Researcher: The target is an Lsr2 family protein from Microbacteriaceae, possibly just one domain: MAKKTTTQLVDDLDGTVLDEDGTTVSFSVDGTDYEIDLGAEHADELREAFAPYIAAGRKADRGRRGPAPRPLSKAATSGDAAERSEARDWLRDDGHKVGVRGRISAELMALFRNR

The starting binder is an antibody Fv: VH: EVQLVQSGAEVKKPGASVKVSCKASGYTIEEHTHYWVRQAPGQGLEWIGEIDKLVSELNFNEKFKSRATLTVDTSTSTAYLELSSLRSEDTAVYYCARAGKDAYWGQGTLVTVSS VL: DIQMTQSPSSLSASVGDRVTITCKASQNVYSWVAWFQQKPGKAPKGLIRSSSKLQSGVPSRFSGSGSGTDFTLTISSLQPEDFATYYCQQNYGDTDTFGQGTKVEIK

Co-folded model of the target and the binder:
């Protein structure tokens, strides 16, 4: 049987099925990386919870010594998530049932990128 | 011009199988999801299932899952529905359709199942 | 399965009337609802995809709206050629489902 993978975006905190304003937020704690799917309000709450620590903290630059490494920006991370989100919308609009999160097959990404 | 042209009407006895063809032109058949819908006389539309050939994904209405087979032959640009173990209640017009930004439908194939 | 419930089942209206057909999903389907028109003896024709996006060649008197569970097809000024049965379809879930149809009759 061919396998159909369809994933609804669900807020990981309360199980609410999310509409188009849901997002995947990446964060790290003590070197361990996490991803969480959240509605807009929960995403804002997460960012607000980190705000005092970000304000008091220092940005860490973990590059090699030498020419200053390009820091990984939130825009670059958001760019990858933004590309996947745009691809999901476009692919669904074009009739492919992609999940609301997770990986998109290389074949489908190629279809999107060659659009 | 996108077109879907289906095979002609069929008359079958209960217990037989039918295979309806759907010839696609004007596009690359494996780049789009195709789905099948039937309509019994005087009744509404009933979704049978879909095939996304690009990623080898199939989804079926549970009602038909054990009896329906969906295929796409890329060399002939033709989608197929095969329905086995036919019953009189399978008498209907069968449509193929291409999903996407514009939906396209075949002209329909009447399948009559009678003793 | 996600059920789609259309209302009304049928209606009669005059040329020039504004016609509204509604469709309710049994669970959140986001914006992944399409609308189709079917005339007697013909294949369905796509009108609206993704709740509100008009398909090519469809007259601008047709419009769609809604998200979540409640969806509406509107014909702003009914024409004689709009006599048909209209279906909504959700294509969010693994299985698609159609509403039961709304027959629009011209008085």
């Amino acid at each position: 049987m061919a396998k159909k993978t369809t994933t609804q975006l669900v807020d990981d905190l309360d199980g609410t099925v999310l509409d188009e304003d849901g997002t995947t937020v990446s964060f790290s704690v003590d070197g361990t990386d996490y991803e969480i799917d959240l509605g807009a309000e929960h995403a804002d709450e997460l960012r607000e919870a980190f705000a005092p620590y970000i304000a008091a903290g220092r940005k860490a630059d973990r590059g090699r010594r030498g020419p200053a490494p390009r820091p990984l920006s939130k825009a670059a991370t958001s760019g990858d998530a933004a590309e996947r989100s745009e691809a999901r919308d476009w692919l669904r609009d074009d009739g492919h049932k992609v999940g609301v999160r997770g990986r998109i097959s290389a074949e489908l990404m190629a279809l999107f990128r060659n659009r | 011009e996108v077109q879907l042209v289906q095979s002609g009407a069929e008359v079958k006895k209960p217990g037989a199988s039918v295979k309806v063809s759907c010839k696609a032109s004007g596009y690359t058949i494996e780049e789009h999801t195709h789905y099948w819908v039937r309509q019994a006389p005087g009744q509404g539309l009933e979704w049978i299932g879909e095939i996304d050939k690009l990623v080898s994904e199939l989804n079926f209405n549970e009602k038909f899952k054990s009896r329906a087979t969906l295929t796409v032959d890329t060399s002939t640009s033709t989608a197929y529905l095969e329905l086995s173990s036919l019953r009189s209640e399978d008498t209907a017009v069968y449509y193929c359709a291409r999903a996407g930004k514009d939906a396209y439908w075949g002209q329909g194939t009447l399948v009559t199942v009678s003793s | 399965d996600i059920q789609m419930t259309q209302s009304p089942s049928s209606l009669s209206a005059s040329v020039g009337d504004r016609v509204t057909i509604t469709c309710k999903a049994s669970q959140n389907v986001y914006s992944w609802v399409a609308w189709f028109q079917q005339k007697p003896g013909k294949a369905p024709k796509g009108l609206i995809r993704s709740s509100s996006k008009l398909q090519s060649g469809v007259p601008s008197r047709f419009s769609g709206s809604g998200s979540g569970t409640d969806f509406t097809l509107t014909i702003s000024s009914l024409q004689p050629e709009d006599f048909a049965t209209y279906y909504c379809q959700q294509n969010y879930g693994d299985t698609d489902t159609f509403g039961q149809g709304t027959k629009v009759e011209i008085k």

Where is the site?

Modeller: It spans helical residues Asp89, Trp90, Arg92, Asp93, Asp94, Glu107, Leu108 and Leu111, and loop residues Gly95, His96, Lys97, Val100 and Ser105. HC and LC mark the antibody's heavy and light chains, each numbered sequentially; residues without a prefix are the target's. Structures and outcomes alike are computed, so every verdict comes from a prediction rather than an assay.

Researcher: The first trial is HC Glu57Gln in CDR-H2, where the glutamate only grazes Lys97. What happens?

Modeller: It is predicted to improve binding and becomes the current lead. The pose shifts, yet glutamine also just brushes Lys97, so the contacts don't explain the gain.

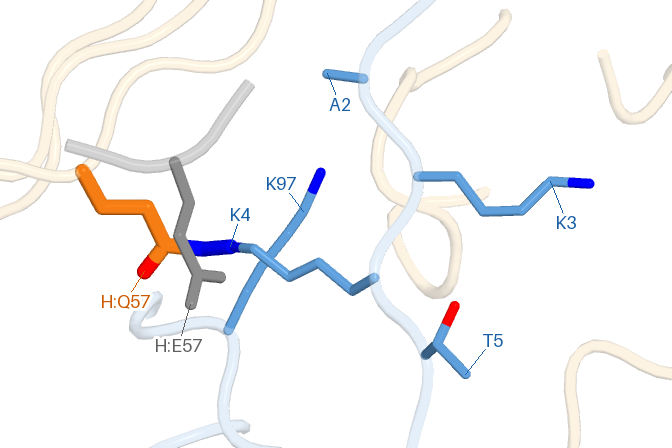
HC Glu57Gln with target Ala2, Lys3, Lys4, Thr5 and Lys97; close-ups show old side chains in gray, new ones in orange and target residues in blue. Here and below, any dashes link polar atoms that lie close in one sampled model; some don't hold up in repeat predictions, and the text doesn't count them.

Researcher: In the same loop, HC Asp52 hydrogen-bonds to His96 and HC Leu54 rests against Glu107. What about HC Asp52Asn with HC Leu54Ser?

Modeller: The modelled interaction gets weaker, so both are dropped. Asparagine keeps the His96 bond, but serine scarcely reaches Glu107 and Leu111. The pose moves: HC Val55 settles against those two, and HC Thr33 bonds to His96 while HC Glu31 stops doing so. Losing leucine's bulk may be the cost, though the mutations aren't separated.

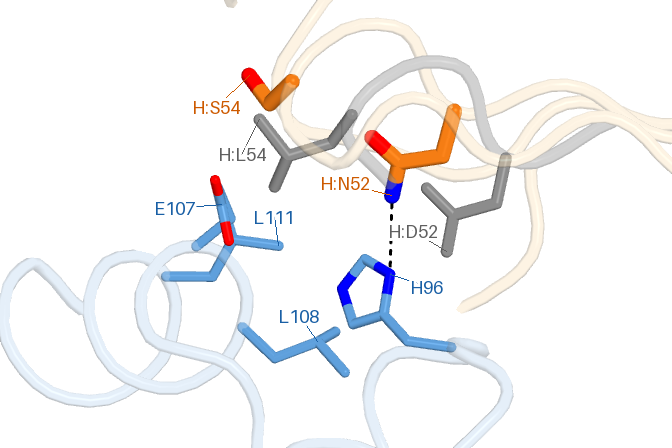
HC Leu54Ser and HC Asp52Asn with target His96, Glu107, Leu108 and Leu111.

Researcher: Next, HC Asp52Leu with HC Lys101Arg. The aspartate bonds to His96; the CDR-H3 lysine lies against Trp90 and Asp93, bonding to the former's backbone and salt-bridging the latter.

Modeller: This pair scores above the current lead and replaces it. Leucine packs against His96, while arginine keeps the lysine's contacts and adds packing, a salt bridge and a backbone hydrogen bond with Asp94. As the pose shifts, HC Thr33 switches from Gly95 to His96 and HC Gln57 bonds to the Lys97 backbone, while HC Glu31 and LC Asp94 lose backbone bonds. Covering the histidine ring with a nonpolar side chain may help, but neither mutation can take sole credit.

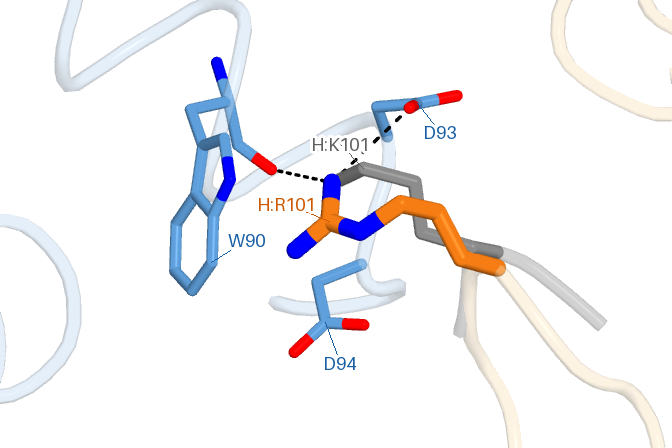
HC Lys101Arg with target Trp90, Asp93 and Asp94.

Researcher: LC Ser31 in CDR-L1 has no lasting contact, and LC Gly93 in CDR-L3 bonds to Lys97 through its backbone. How do LC Ser31Lys and LC Gly93Ser fare together?

Modeller: The modelled interaction gets stronger, and both carry forward. Serine preserves the backbone bond, and lysine forms a salt bridge with Asp89. Reaching another carboxylate on this acidic helix is the likelier reason, although it isn't tested alone.

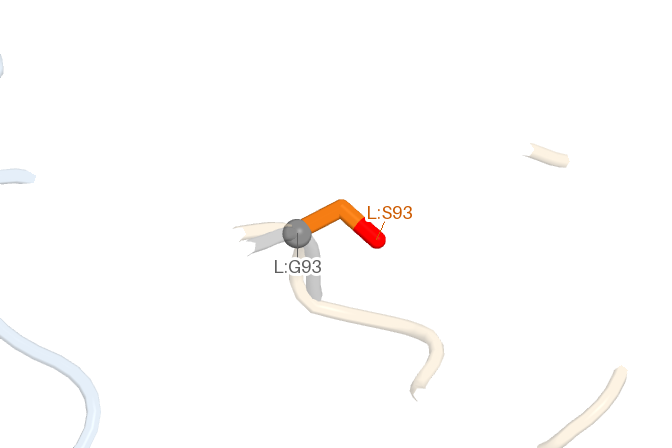
LC Gly93Ser, with the old binder overlaid on the new pose and no target residue near enough to draw.

Researcher: HC Arg101 touches Trp90 and salt-bridges Asp93 and Asp94. What does HC Arg101His do?

Modeller: Predicted binding is about unchanged, so arginine stays. Histidine loses the salt bridges but lies against all three residues and hydrogen-bonds to Asp93, while HC Gly100 gains a backbone bond with Asp94. These may compensate, or the charge may matter little.

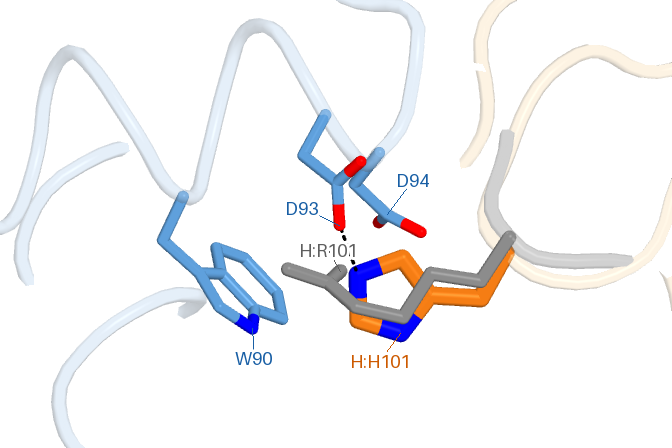
HC Arg101His with target Trp90, Asp93 and Asp94.

Researcher: Now HC Asp102Gly with LC Tyr92Phe. The aspartate makes no stable contact; the tyrosine leans on Arg92 and bonds to it through its backbone.

Modeller: Together they are predicted to improve binding, giving a new lead. Phenylalanine keeps both Arg92 contacts and also reaches Val100, while glycine makes no stable contact either. A ring without a hydroxyl may suit the nonpolar valine, and removing a negative charge may help against an acidic site. Their shares are unknown.

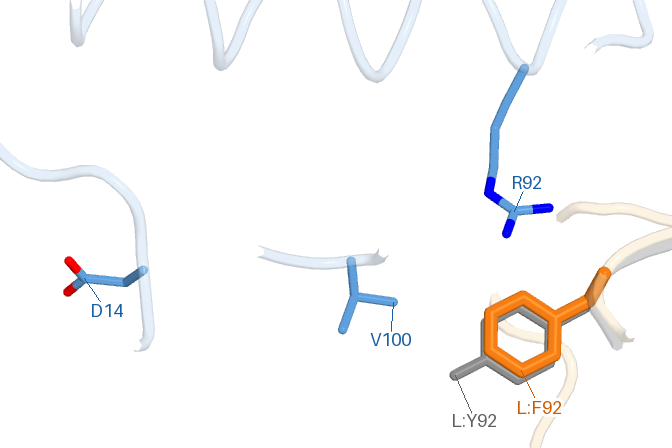
LC Tyr92Phe with target Asp14, Arg92 and Val100.

Researcher: In this lead, HC Arg101 packs against Trp90 and Asp94, holding Asp94 by a salt bridge and a backbone bond. What does HC Arg101His do here?

Modeller: It scores level with the current lead and isn't kept. Histidine gives up Trp90 and the salt bridge but still packs and hydrogen-bonds with Asp94, suggesting that arginine's extra contacts add little.

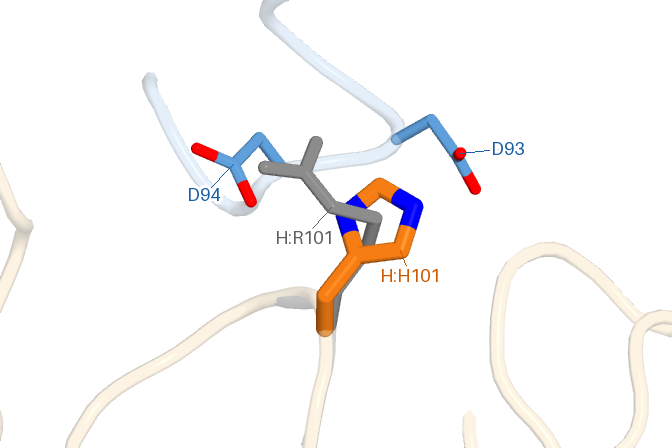
HC Arg101His with target Asp93 and Asp94, the old binder overlaid on the new pose.

Researcher: And HC Arg101Ala, removing those side-chain contacts, with LC Asn91Thr, where asparagine's backbone bonds to Arg92?

Modeller: The modelled interaction holds about steady, and the lead stands. Alanine retains the backbone bond to Asp94, and threonine the one to Arg92. Unless the mutations offset each other, both positions seem to work mainly through the backbone.

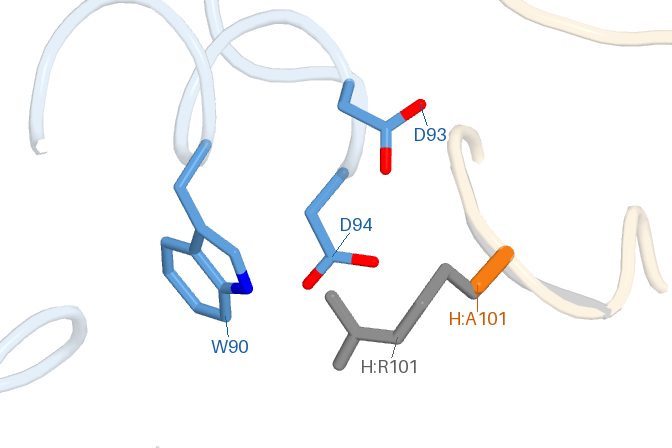
HC Arg101Ala with target Trp90, Asp93 and Asp94.

Researcher: HC His32 in CDR-H1 skims Asp94 and His96, and LC Ser51 in CDR-L2 has no regular partner. What about HC His32Lys with LC Ser51Ala?

Modeller: Predicted binding stays much the same, so neither is adopted. Lysine gains a salt bridge with Asp94, and alanine remains out of contact. HC Arg101 already pairs with that aspartate, which may leave little to gain.

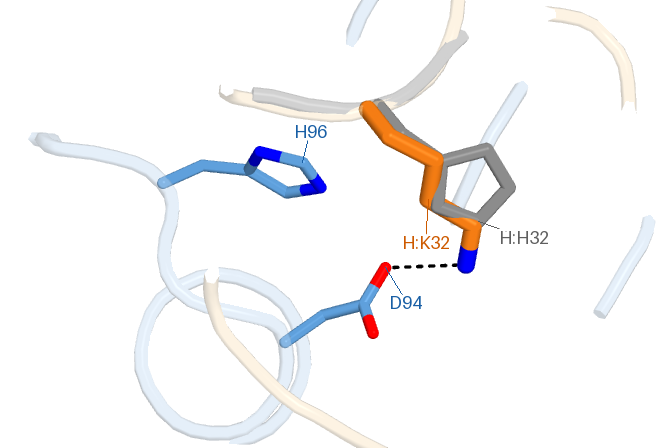
HC His32Lys with target Asp94 and His96.

Researcher: Suppose HC His32Lys comes instead with HC Val55Ile, where valine sits against Glu107 and Leu108?

Modeller: That scores alongside the current lead, which stays. The Asp94 salt bridge reappears, and isoleucine touches the same residues as valine. Its extra carbon apparently fits without finding anything new.

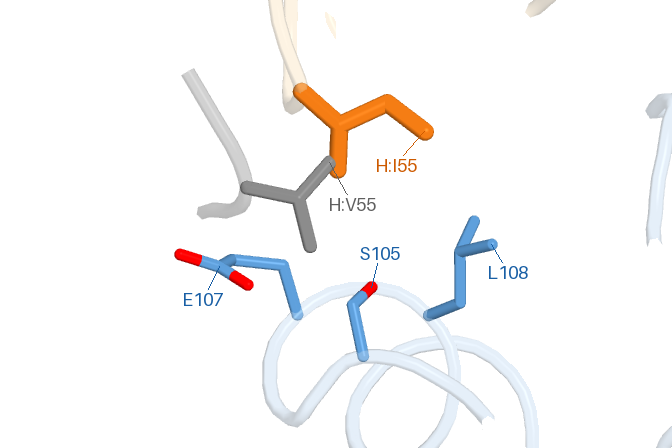
HC Val55Ile with target Ser105, Glu107 and Leu108.

Researcher: HC Gly100 in CDR-H3 lightly touches Asp93, Asp94 and Gly95, while LC Asp96 in CDR-L3 salt-bridges Lys97. What follows from HC Gly100Pro with LC Asp96Glu?

Modeller: They are predicted to impair binding severely and are discarded. Proline presses on Asp94, and glutamate keeps the salt bridge while packing against Lys97. HC Thr33 regains its Gly95 bond, but HC Glu50 loses its packing on Lys97. HC Arg101 loses Trp90 and its backbone bond to Asp94, ending up near the like-charged Lys97. Rigid proline may distort the loop, though the longer glutamate could contribute.

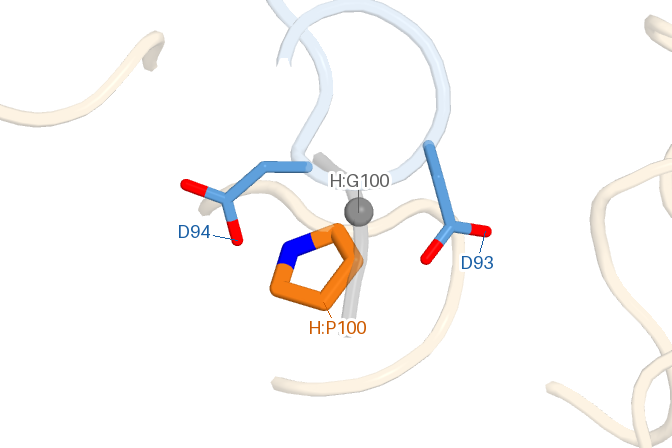
HC Gly100Pro with target Asp93 and Asp94, the old binder overlaid on the new pose.

Researcher: What about LC Tyr30Glu, at a CDR-L1 position without a consistent contact?

Modeller: The modelled interaction is about as strong, and tyrosine stays. Glutamate just grazes Val100, and LC Phe92 stops packing on Arg92. The position seems peripheral.

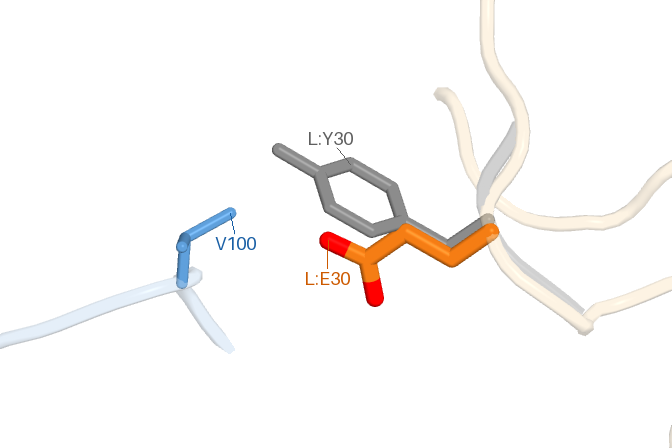
LC Tyr30Glu with target Val100.

Researcher: Then HC Val55Glu with LC Trp32Tyr? The valine touches Glu107 and Leu108, and the CDR-L1 tryptophan covers Asp89, Arg92 and Asp93.

Modeller: This scores below the current lead and is set aside. Glutamate bonds to Ser105 and still touches Leu108, but puts a negative charge beside Glu107. The smaller tyrosine covers only Arg92. Repulsion, lost coverage or both could be responsible.

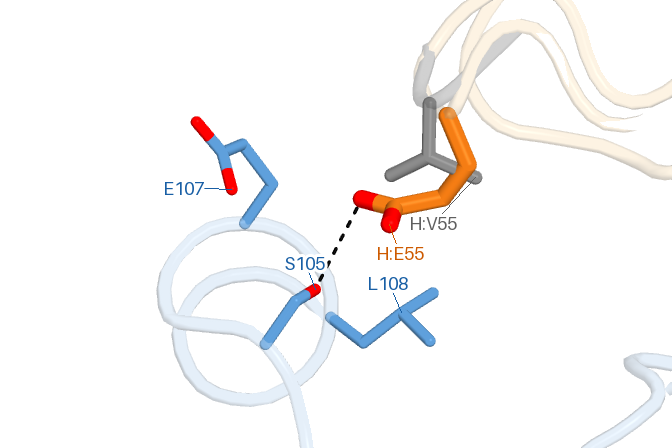
HC Val55Glu with target Ser105, Glu107 and Leu108, the old binder overlaid on the new pose.

Researcher: How about HC Arg101Lys, putting the original residue where arginine meets Trp90 and Asp94?

Modeller: No real change in binding is predicted, so arginine remains. Lysine salt-bridges Asp93 instead and keeps the backbone bond to Asp94. This hints that the earlier paired gain owed more to HC Leu52, although the background now differs.

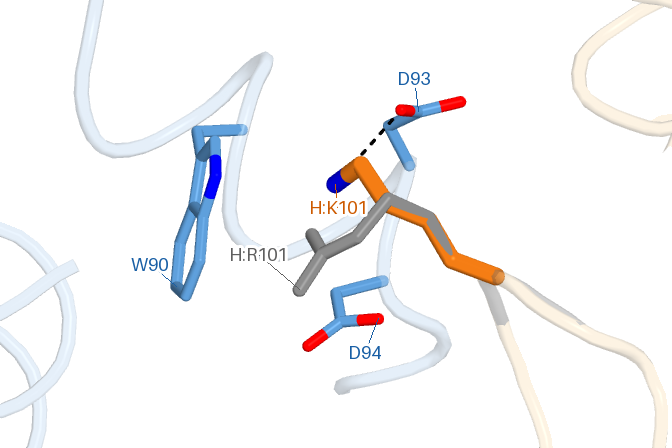
HC Arg101Lys with target Trp90, Asp93 and Asp94, the old binder overlaid on the new pose.

Researcher: Consider HC Gly100His with LC Phe92Gln. The glycine brushes Asp93 through Gly95; the phenylalanine packs against Arg92 and Val100, with a backbone bond to Arg92.

Modeller: The modelled interaction gets far weaker, and the lead is unchanged. Glutamine keeps the backbone bond but neither packing contact. Histidine hardly meets Asp94, and HC Arg101 loses its backbone bond there, as with proline. Both the glycine and the aromatic ring may matter, but neither is isolated.

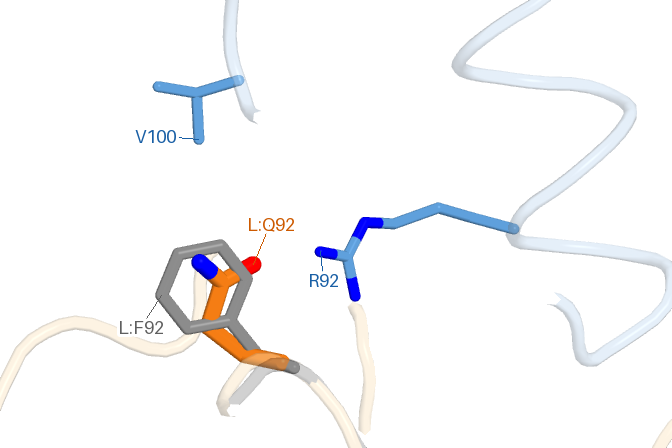
LC Phe92Gln with target Arg92 and Val100, the old binder overlaid on the new pose.

Researcher: And LC Lys53Glu with LC Phe92Ile? That CDR-L2 lysine packs against and salt-bridges Asp93, while the phenylalanine holds Arg92 and Val100.

Modeller: The pair is predicted to impair binding and isn't kept. The pose shifts, leaving glutamate barely touching Asp93 and isoleucine only skimming Lys97. The backbone bonds from LC positions 91 and 92 to Arg92 both vanish. Reversing a charge opposite an aspartate is a plausible cost, as is losing the flat ring.

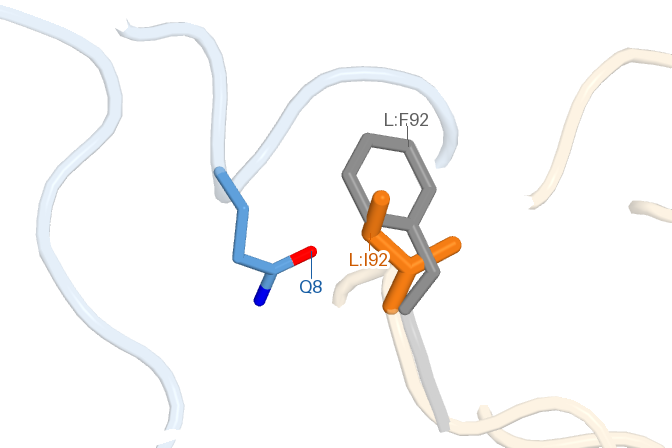
LC Phe92Ile with target Gln8, the old binder overlaid on the new pose.

Researcher: Which design is best overall?

Modeller: The lead from the sixth trial, which scores far above the start and has a confidently predicted interface. It carries HC Asp52Leu, HC Glu57Gln, HC Lys101Arg, HC Asp102Gly, LC Ser31Lys, LC Tyr92Phe and LC Gly93Ser: VH: EVQLVQSGAEVKKPGASVKVSCKASGYTIEEHTHYWVRQAPGQGLEWIGEILKLVSQLNFNEKFKSRATLTVDTSTSTAYLELSSLRSEDTAVYYCARAGRGAYWGQGTLVTVSS VL: DIQMTQSPSSLSASVGDRVTITCKASQNVYKWVAWFQQKPGKAPKGLIRSSSKLQSGVPSRFSGSGSGTDFTLTISSLQPEDFATYYCQQNFSDTDTFGQGTKVEIK

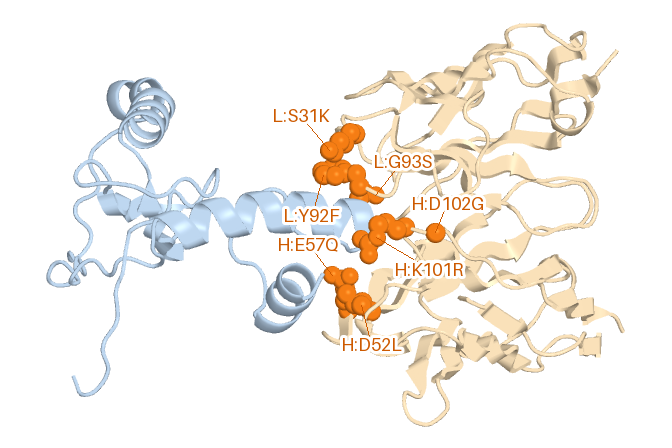
The whole final complex, with the target pale blue, the binder pale orange and side chains that differ from the start as orange spheres.

Researcher: What does this target want from a binder?

Modeller: The predictions favor matched charges, though most evidence comes from paired mutations. LC Lys31 faces Asp89, LC Arg49 and LC Lys53 face Asp93, and HC Glu50 and LC Asp96 meet Lys97. They favor aromatic rings around Arg92, from LC Trp32 and LC Phe92, and aliphatic side chains at HC positions 52, 54 and 55 against His96, Glu107, Leu108 and Leu111, with neutral glutamine at HC position 57.

Backbone bonds to Arg92, Asp94 and Lys97 complete the interface. HC position 101 tolerates varied side chains, and a second salt bridge to Asp94 brings no predicted gain. The predictions favor keeping HC Gly100, and avoiding acids opposite Asp93 or Glu107, a small polar residue at HC position 54, and smaller side chains in place of either ring.